# Reshaping a minibinder against a Vibrio N-acetyltransferase domain-containing protein

The target, an N-acetyltransferase domain-containing protein from Vibrio (possibly one domain of it): MKTLITERLTLRLVSVEDAPFILELYNQPDFYRFVGDKQIRTLEEAERYIEDNMLRMQELKGVSLLVVETKLEQQPIGICGLVKRDTLTAFDIGYGYLPSAYGKGYAAEAARVVVDFARDEMKIENLVAITNNDNIRSISLLEKLGFQFERVEQTYDNGRTLQLYTMKL

The starting binder, 86 residues long: SFDRSVRELIERAEREGNAELVAALRRYQANTRKLLAAGQKDPAAEREDAALKAELRRVKKRSSPELAKRINRIVFANDPKDGGLQ

Here is the predicted structure of the unmutated complex.
């Protein structure tokens, strides 16, 4: 991944200086509910996660979740980018935003430029995405981008499902 | 660094007296150093990474719950089946 630019946003590589932002984002209730609890509770733990997970993936796989900033204020509002999971053969689009960024079209704007980068610069032939069946915002975004439901990856005891979506580029 | 984080797991496993976990973590650490040096072009190290992760999943069950959670956070953070990213 590299810095990507849209009309309103800059998507940039994370650094350890983003630890306060990552700590805030990864401890939002919606992040726990839809993405999961990464067990990050302190700034030091956030710095370690940035190094051990986010930057390491960029080094080993050439992909990462990027920090999404507004151009006008240079304010971090979320993450968006590509992930490579051990259990999947395709690259996976991932995203998450602070609640203050909801409802402004930022998620779609950021995701579009990531998809375009994957297609045009990385020459990726298909992407996947994983989301819970009750994550209506995520499903709506994926459908707008052109992703299609492919299969259920997991059924939880409470009847929730983890769903896999795909998109040919 | 990731290497330091794995070293800390090894030290905790040593304090618990879990020799099998210590050995698995040391082999994992050595292989991840190899992966970092080679980048994405070492298929043998990639296969070994998968095998070592499978071993770590089995062996961590004999550790304290606290150490198992730390291993999940550091080694398995991106695996959806182990509570990974969406």
């Amino acid at each position: 991944m590299k810095t990507l630019i849209t009309e309103r946003l800059t998507l940039r590589l994370v650094s350890v200086e983003d630890a306060p932002f990552i700590l805030e984002l990864y401890n939002q209730p919606d992040f726990y509910r839809f993405v999961g609890d990464k067990q990050i509770r302190t700034l030091e733990e956030a710095e370690r996660y940035i190094e051990d997970n986010m930057l390491r993936m960029q080094e080993l796989k050439g992909v990462s979740l990027l920090v999404v900033e507004t151009k006008l204020e240079q304010q971090p509002i979320g993450i968006c980018g590509l992930v490579k999971r051990d259990t999947l053969t395709a690259f996976d689009i991932g995203y998450g935003y602070l609640p203050s960024a909801y409802g402004k079209g930022y998620a779609a704007e950021a995701a579009r430029v990531v998809v375009d980068f994957a297609r045009d610069e990385m020459k990726i032939e298909n992407l996947v995405a994983i989301t819970n069946n009750d994550n209506i915002r995520s499903i709506s975004l994926l459908e707008k981008l052109g992703f299609q439901f492919e299969r259920v990856e997991q059924t939880y005891d409470n009847g929730r499902t983890l769903q896999l979506y795909t998109m040919k580029l | 660094s990731f290497d330091r984080s794995v070293r800390e797991l090894i030290e905790r496993a040593e304090r618990e007296g879990n020799a099998e976990l210590v050995a698995a973590l040391r082999r994992y650490q050595a292989n991840t150093r190899k992966l970092l040096a080679a980048g994405q072009k070492d298929p043998a190290a990639e296969r070994e990474d998968a095998a070592l992760k499978a071993e770590l999943r089995r062996v961590k069950k004999r550790s304290s719950p606290e150490l198992a959670k730390r291993i999940n956070r550091i080694v398995f953070a991106n695996d959806p089946k182990d509570g990974g990213l969406q």

Every structure and outcome here was computed, and none was measured in an experiment.

The site combined a charged helical surface with neighboring loops. Binder helix 1 lay against target Arg48, Asp52 and Arg56, while helix 2 and the following loop met target Glu59, Leu60 and Lys61. Helix 3 faced target Asp86, helix 4 reached target Gln39, and the binder's C-terminal tail ran past target Lys38 and Arg85.

Each variant carried one swap in the binder and was compared with the running best. Only swaps that ranked better were kept.

## Phe2→Gln

Glutamine at position 2, in helix 1, ranked worse than the starting design. Phenylalanine had rested against target Asp52 and Arg56, with a backbone hydrogen bond to Asp52. The variant could not be placed reliably on the target, so its contacts offered no explanation.

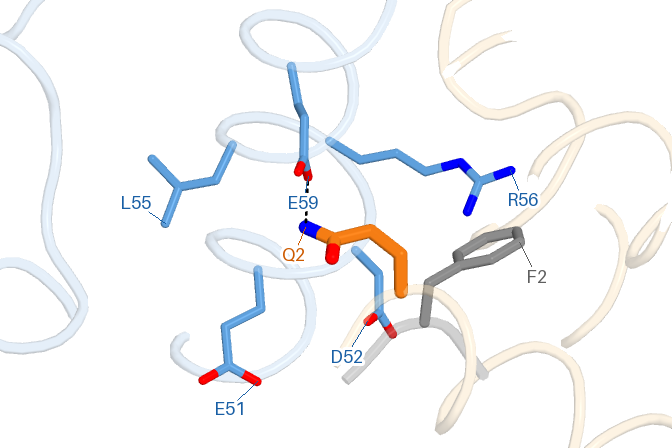
Phe2→Gln, with the old side chain in gray, the new one in orange and target residues, including Asp52 and Arg56, in blue. Here and below, any dashes link polar atoms that lie close in one sampled model; the text goes by what most predictions agree on, which may be fewer bonds.

## Thr32→Ser

Serine at position 32, in helix 2, came out ahead in the prediction and joined the running best. The swap removed a methyl group and kept the hydroxyl. Both residues only grazed target Arg56, and binder Ser1 lost a backbone hydrogen bond to target Glu51, leaving the gain without a clear cause.

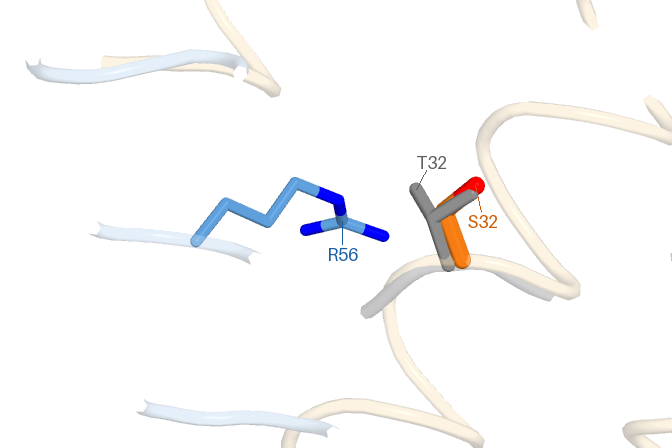
Thr32→Ser beside target Arg56.

## Arg4→Tyr

Tyrosine at position 4, in helix 1, was predicted to be harmless but no improvement, so arginine stayed. Arg4 had sat near another positive charge, target Arg48, which tyrosine merely brushed. Relieving that apparent repulsion brought no net benefit.

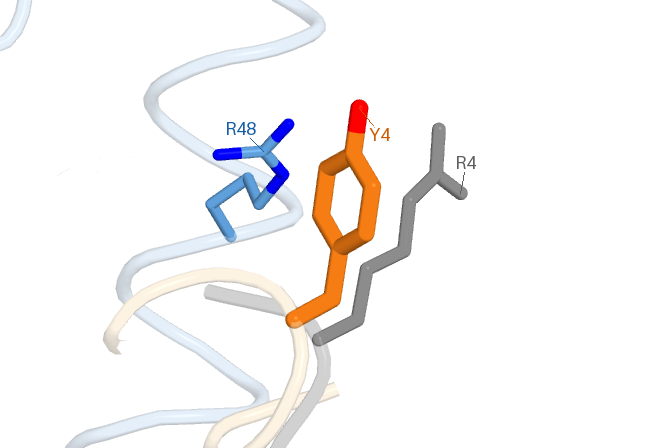
Arg4→Tyr beside target Arg48.

## Leu85→Glu

Glutamate at tail position 85 ranked about the same and was not kept. It preserved leucine's packing against target Val35, adding a hydrogen bond between their backbones and contact with target Leu162. The cost of putting a charge beside nonpolar residues may have offset these additions.

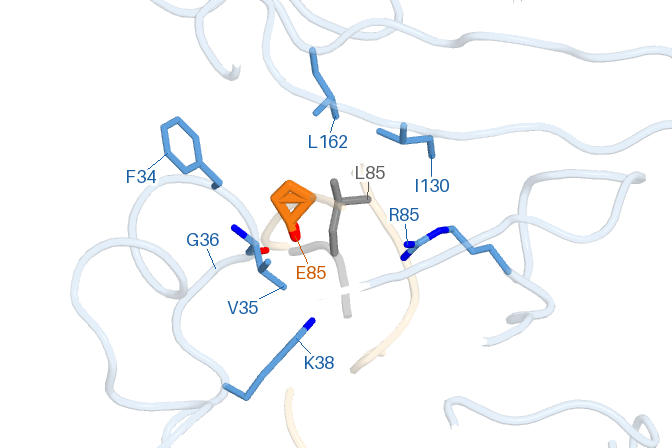
Leu85→Glu among target residues including Phe34, Val35 and Leu162.

## Asn78→Pro

Proline at tail position 78 was predicted to weaken binding greatly. Asparagine had hydrogen-bonded to target Asn53, touched Met57 and made a backbone hydrogen bond to Arg85. Proline lay against target Met57 and Val83 but made neither bond.

The binder also shifted, gaining contacts with target Asn53, Thr87 and Gln154 while losing others with Lys38, Gln39 and Asp86. Proline restricts the backbone and cannot donate a hydrogen bond, so it probably dislodged an anchor for the tail.

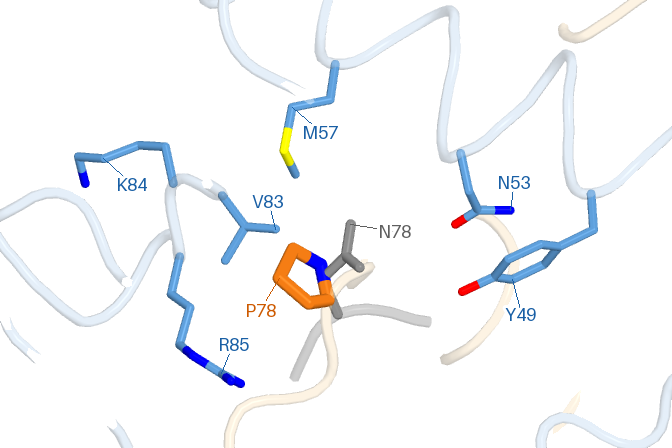
Asn78→Pro with target Asn53, Met57, Val83 and Arg85.

## Leu36→Ile

Isoleucine at position 36, in helix 2, came out behind in the prediction. Leucine had leaned on target Glu59, whereas isoleucine met Leu60 instead. The two are equal in size, but isoleucine branches closer to the backbone, which may have suited this helical position less well.

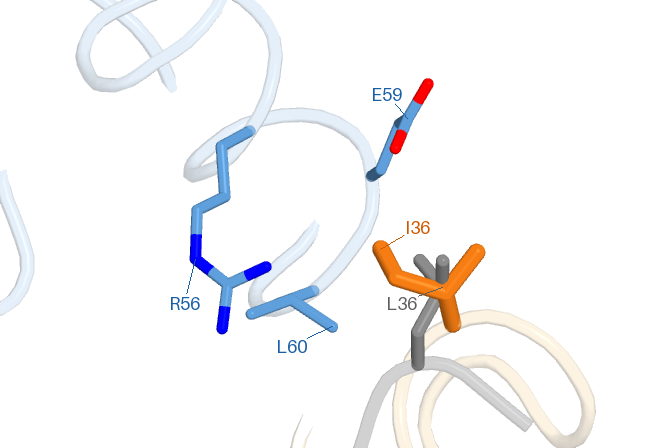
Leu36→Ile facing target Arg56, Glu59 and Leu60.

## Asn31→Val

Valine at position 31, in helix 2, left predicted binding essentially unchanged, and asparagine remained. Neither residue made lasting contact with the target, consistent with a position outside the interface.

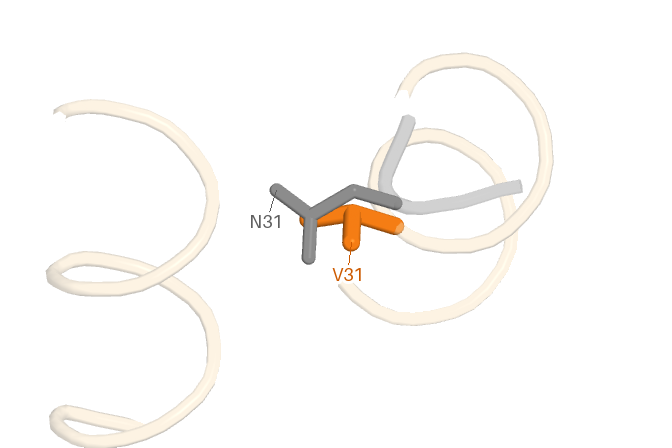
Asn31→Val, with no target residue near enough to be drawn.

## Pro80→Leu

Predicted binding was stronger with leucine at tail position 80, and the swap was carried forward. Like proline, leucine nestled against target Arg85 and Ile130, although binder Ala77 lost its backbone hydrogen bond to target Lys38. The longer nonpolar side chain may have fitted better against the isoleucine and the arginine's hydrocarbon stem.

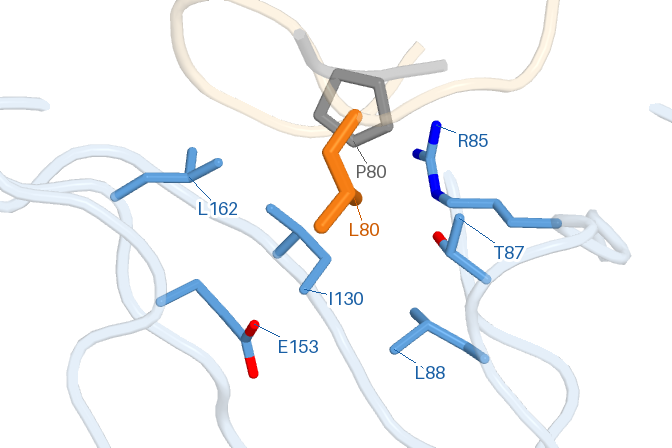
Pro80→Leu with target Arg85, Ile130 and Leu162.

## Leu80→Gly

Glycine at the same position ranked worse. Leucine's packing gave way to glancing contact with target Arg85, Ile130 and Leu162. Since glycine also lacks proline's ring, this suggested that leucine's advantage came from nonpolar bulk more than from a freer backbone.

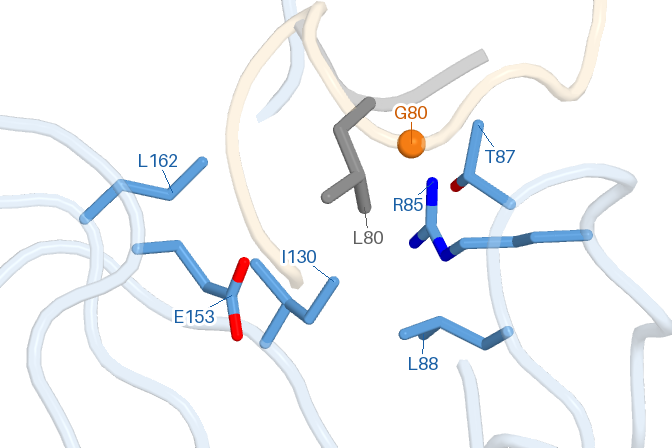
Leu80→Gly with target Arg85, Ile130 and Leu162.

## Asp79→Ser

Serine at tail position 79 came out level in the prediction and was set aside. Aspartate had lain near the similarly negative target Asp86, while serine only skimmed Asp86 and Thr87. As at position 4, removing a like charge was not enough.

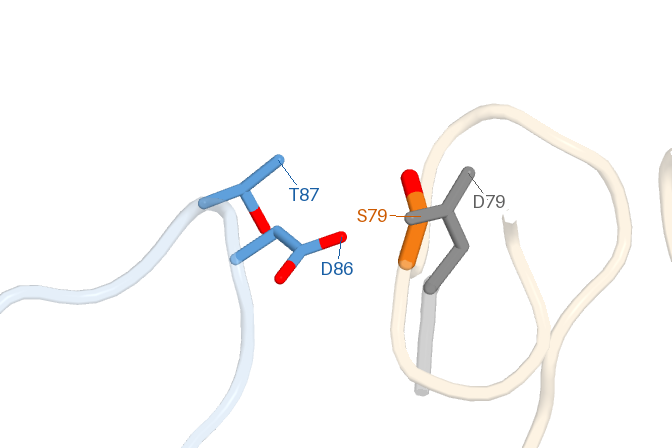
Asp79→Ser near target Asp86 and Thr87.

## Ser5→Gln

Glutamine at position 5, in helix 1, was predicted to be harmful. It retained serine's hydrogen bond to target Asp52, and binder Gln40 gained packing against target Lys61. However, target Arg48 lost its salt bridge with binder Glu8 and its proximity to binder Arg4. The longer side chain may have nudged helix 1 away from that arginine.

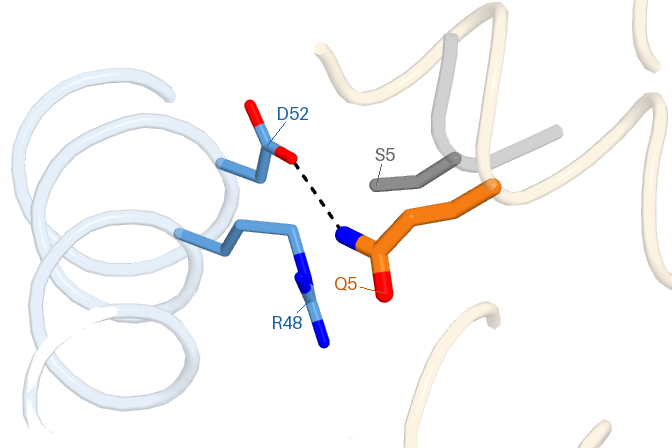
Ser5→Gln with target Arg48 and Asp52.

## Arg57→Leu

Leucine at position 57, in helix 3, ranked far worse. Arginine had only just reached target Asp86, and leucine found no stable partner. Helix 1 lost its backbone hydrogen bond to target Asp52 and its salt bridge to target Arg48. Meanwhile, binder Lys69 engaged target Gln39 and Glu45, and binder Arg70 approached the like-charged Arg48. A positive charge near Asp86 may have helped orient the binder, though so light a contact hardly explained so large a drop.

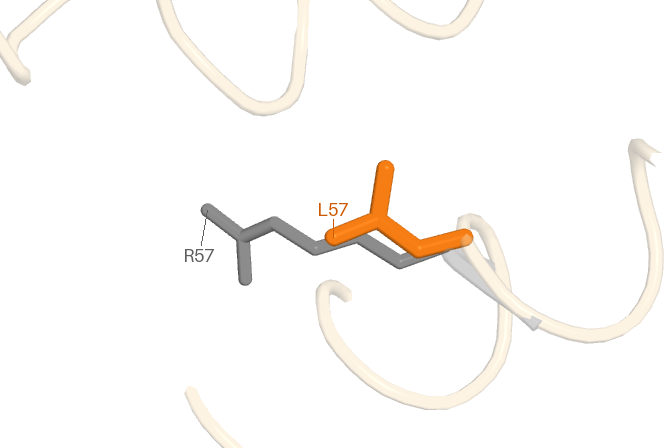
Arg57→Leu, with the old binder laid onto the new pose and no target residue close enough to be drawn.

## Glu8→Met

Predicted binding was weaker with methionine at position 8, in helix 1. Glutamate had formed a salt bridge with target Arg48, whereas uncharged methionine made no persistent contact. Elsewhere, binder Ala77 regained its bond to target Lys38, and binder Asp49 neared the like-charged target Asp86. The lost salt bridge was the likeliest cause.

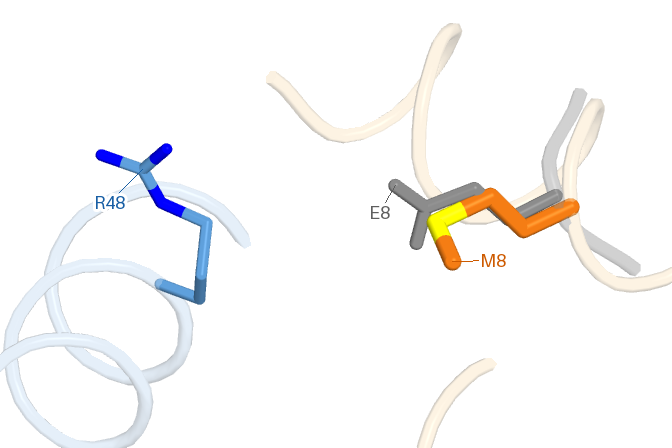
Glu8→Met beside target Arg48.

## Phe2→Gln, with Ser32 and Leu80 present

Glutamine at position 2 was now predicted to strengthen binding, and this variant became the running best. It packed against target Asp52 and Arg56 as phenylalanine had, and hydrogen-bonded to Arg56 and the backbone of Asp52. Binder Ser32 also gained a hydrogen bond to Arg56, and binder Leu36 and Gln40 settled onto target Leu60, although binder Asn78 lost its packing against target Met57.

An amide can both donate and accept hydrogen bonds, which plausibly suited this charged patch. The same swap had ranked worse in the starting design, so its value may have depended on Ser32, Leu80 or both, though the earlier uncertain pose limited the comparison.

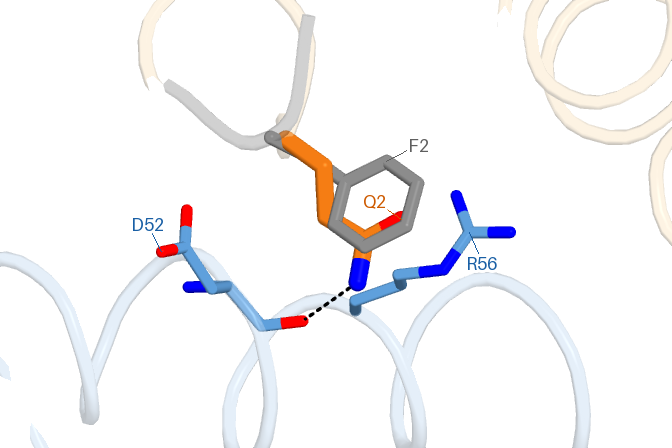
Phe2→Gln with target Asp52 and Arg56.

## Arg57→Asn

Asparagine at position 57 came out behind in the prediction. In the running best, arginine now formed a salt bridge with target Asp86, while the shorter, neutral asparagine held no steady contact. New tail contacts with target Val83, Arg85 and Tyr95 did not compensate. Together with the leucine variant, this pointed to a need for reach and positive charge.

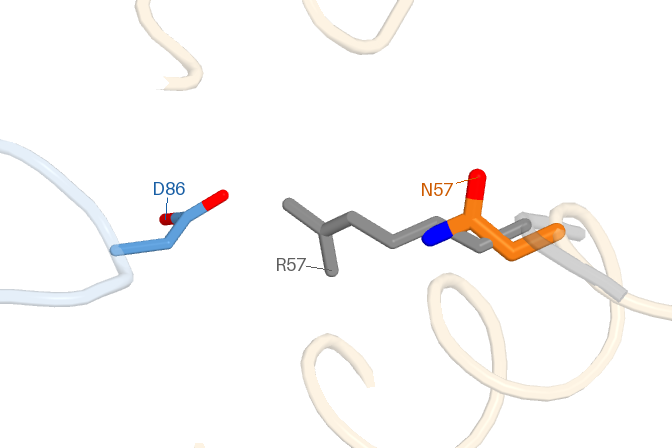
Arg57→Asn near target Asp86.

## Leu36→Glu

Glutamate at position 36 was predicted to be very harmful. It exchanged packing against target Glu59 and Leu60 for a salt bridge with Arg56, and binder Ser1 and Arg73 gained backbone hydrogen bonds. Losing nonpolar contact and bringing a negative charge near Glu59 probably outweighed those gains.

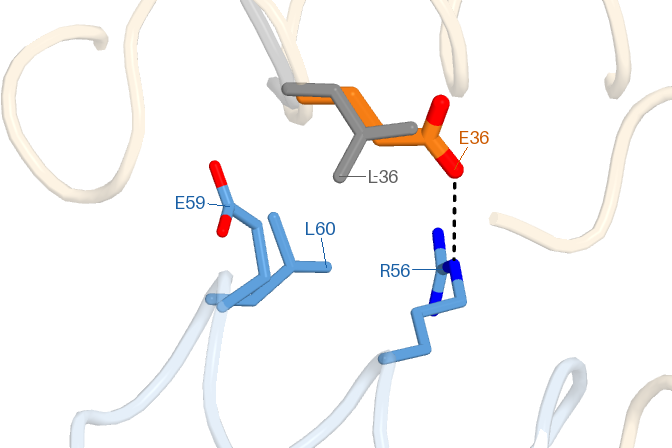
Leu36→Glu facing target Arg56, Glu59 and Leu60.

## Ser32→Tyr

The variant with tyrosine at position 32 ranked far worse. Serine had hydrogen-bonded to target Arg56, but with tyrosine no dependable arrangement of the complex emerged. The ring may have been too large, although there were no reliable contacts to confirm this.

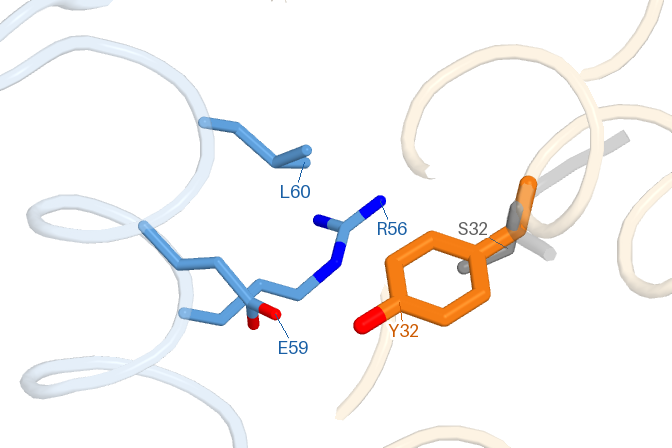
Ser32→Tyr with target Arg56, Glu59 and Leu60.

## Ser32→Glu

Predicted binding was much weaker with glutamate at position 32. A salt bridge replaced serine's hydrogen bond to target Arg56, and binder Asp79 no longer sat close to target Asp86. Neither change explained the loss. Since serine outranked threonine, tyrosine and glutamate, limited room was a reasonable inference.

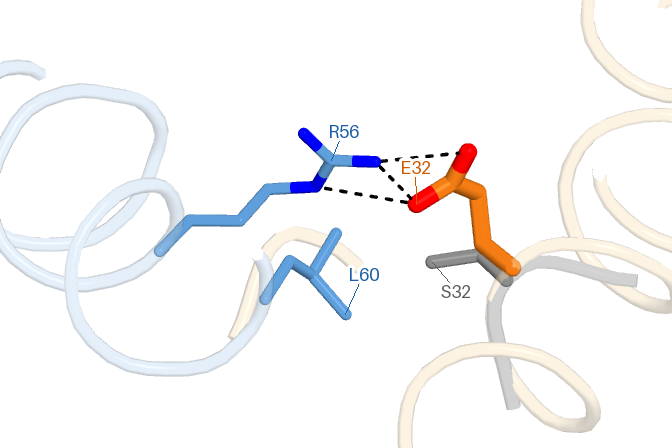
Ser32→Glu with target Arg56 and Leu60.

## The design with Phe2→Gln, Thr32→Ser and Pro80→Leu

The overall best design carried these three swaps. It ranked far better than the start, and its interface was predicted with confidence.

Its sequence: SQDRSVRELIERAEREGNAELVAALRRYQANSRKLLAAGQKDPAAEREDAALKAELRRVKKRSSPELAKRINRIVFANDLKDGGLQ

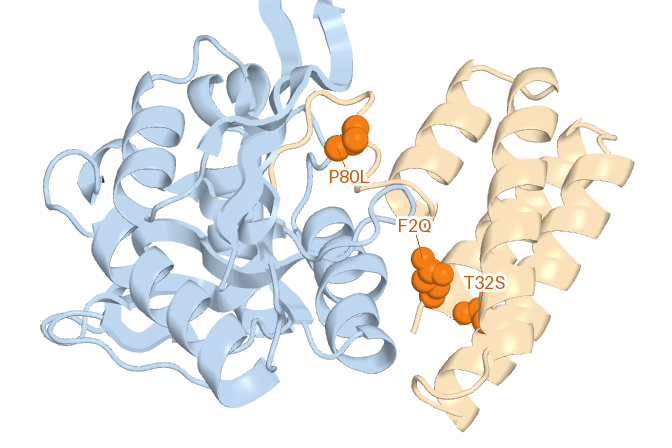
The final complex, with the target in pale blue, the binder in pale orange and the side chains of Gln2, Ser32 and Leu80 as orange spheres.

## What this target wants from a binder

Along the target's helical surface, the predictions favored polar side chains of fitting size: binder Gln2 against target Asp52 and Arg56, a small Ser5 at Arg48 and Asp52, an acidic Glu8 opposite Arg48, and a compact Ser32 beside Arg56. Binder Leu36 supplied nonpolar packing against target Glu59 and Leu60.

Around the target's loops, they favored a long, positive binder Arg57 near target Asp86, a hydrogen-bonding Asn78 at target Asn53 and Arg85, and a bulky, nonpolar Leu80 against target Arg85, Ile130 and Leu162. Binder Gln40, Lys53, Arg73 and Ala77 also made contacts but were never varied, and the swaps tried at positions 4, 31, 79 and 85 made little difference.

The predictions disfavored larger side chains at binder positions 5 and 32, loss of charge at 8 and 57, isoleucine or glutamate at 36, proline at 78 and glycine at 80. Both swaps that introduced a salt bridge to target Arg56 ranked far worse, suggesting that fit mattered more there than pairing charges.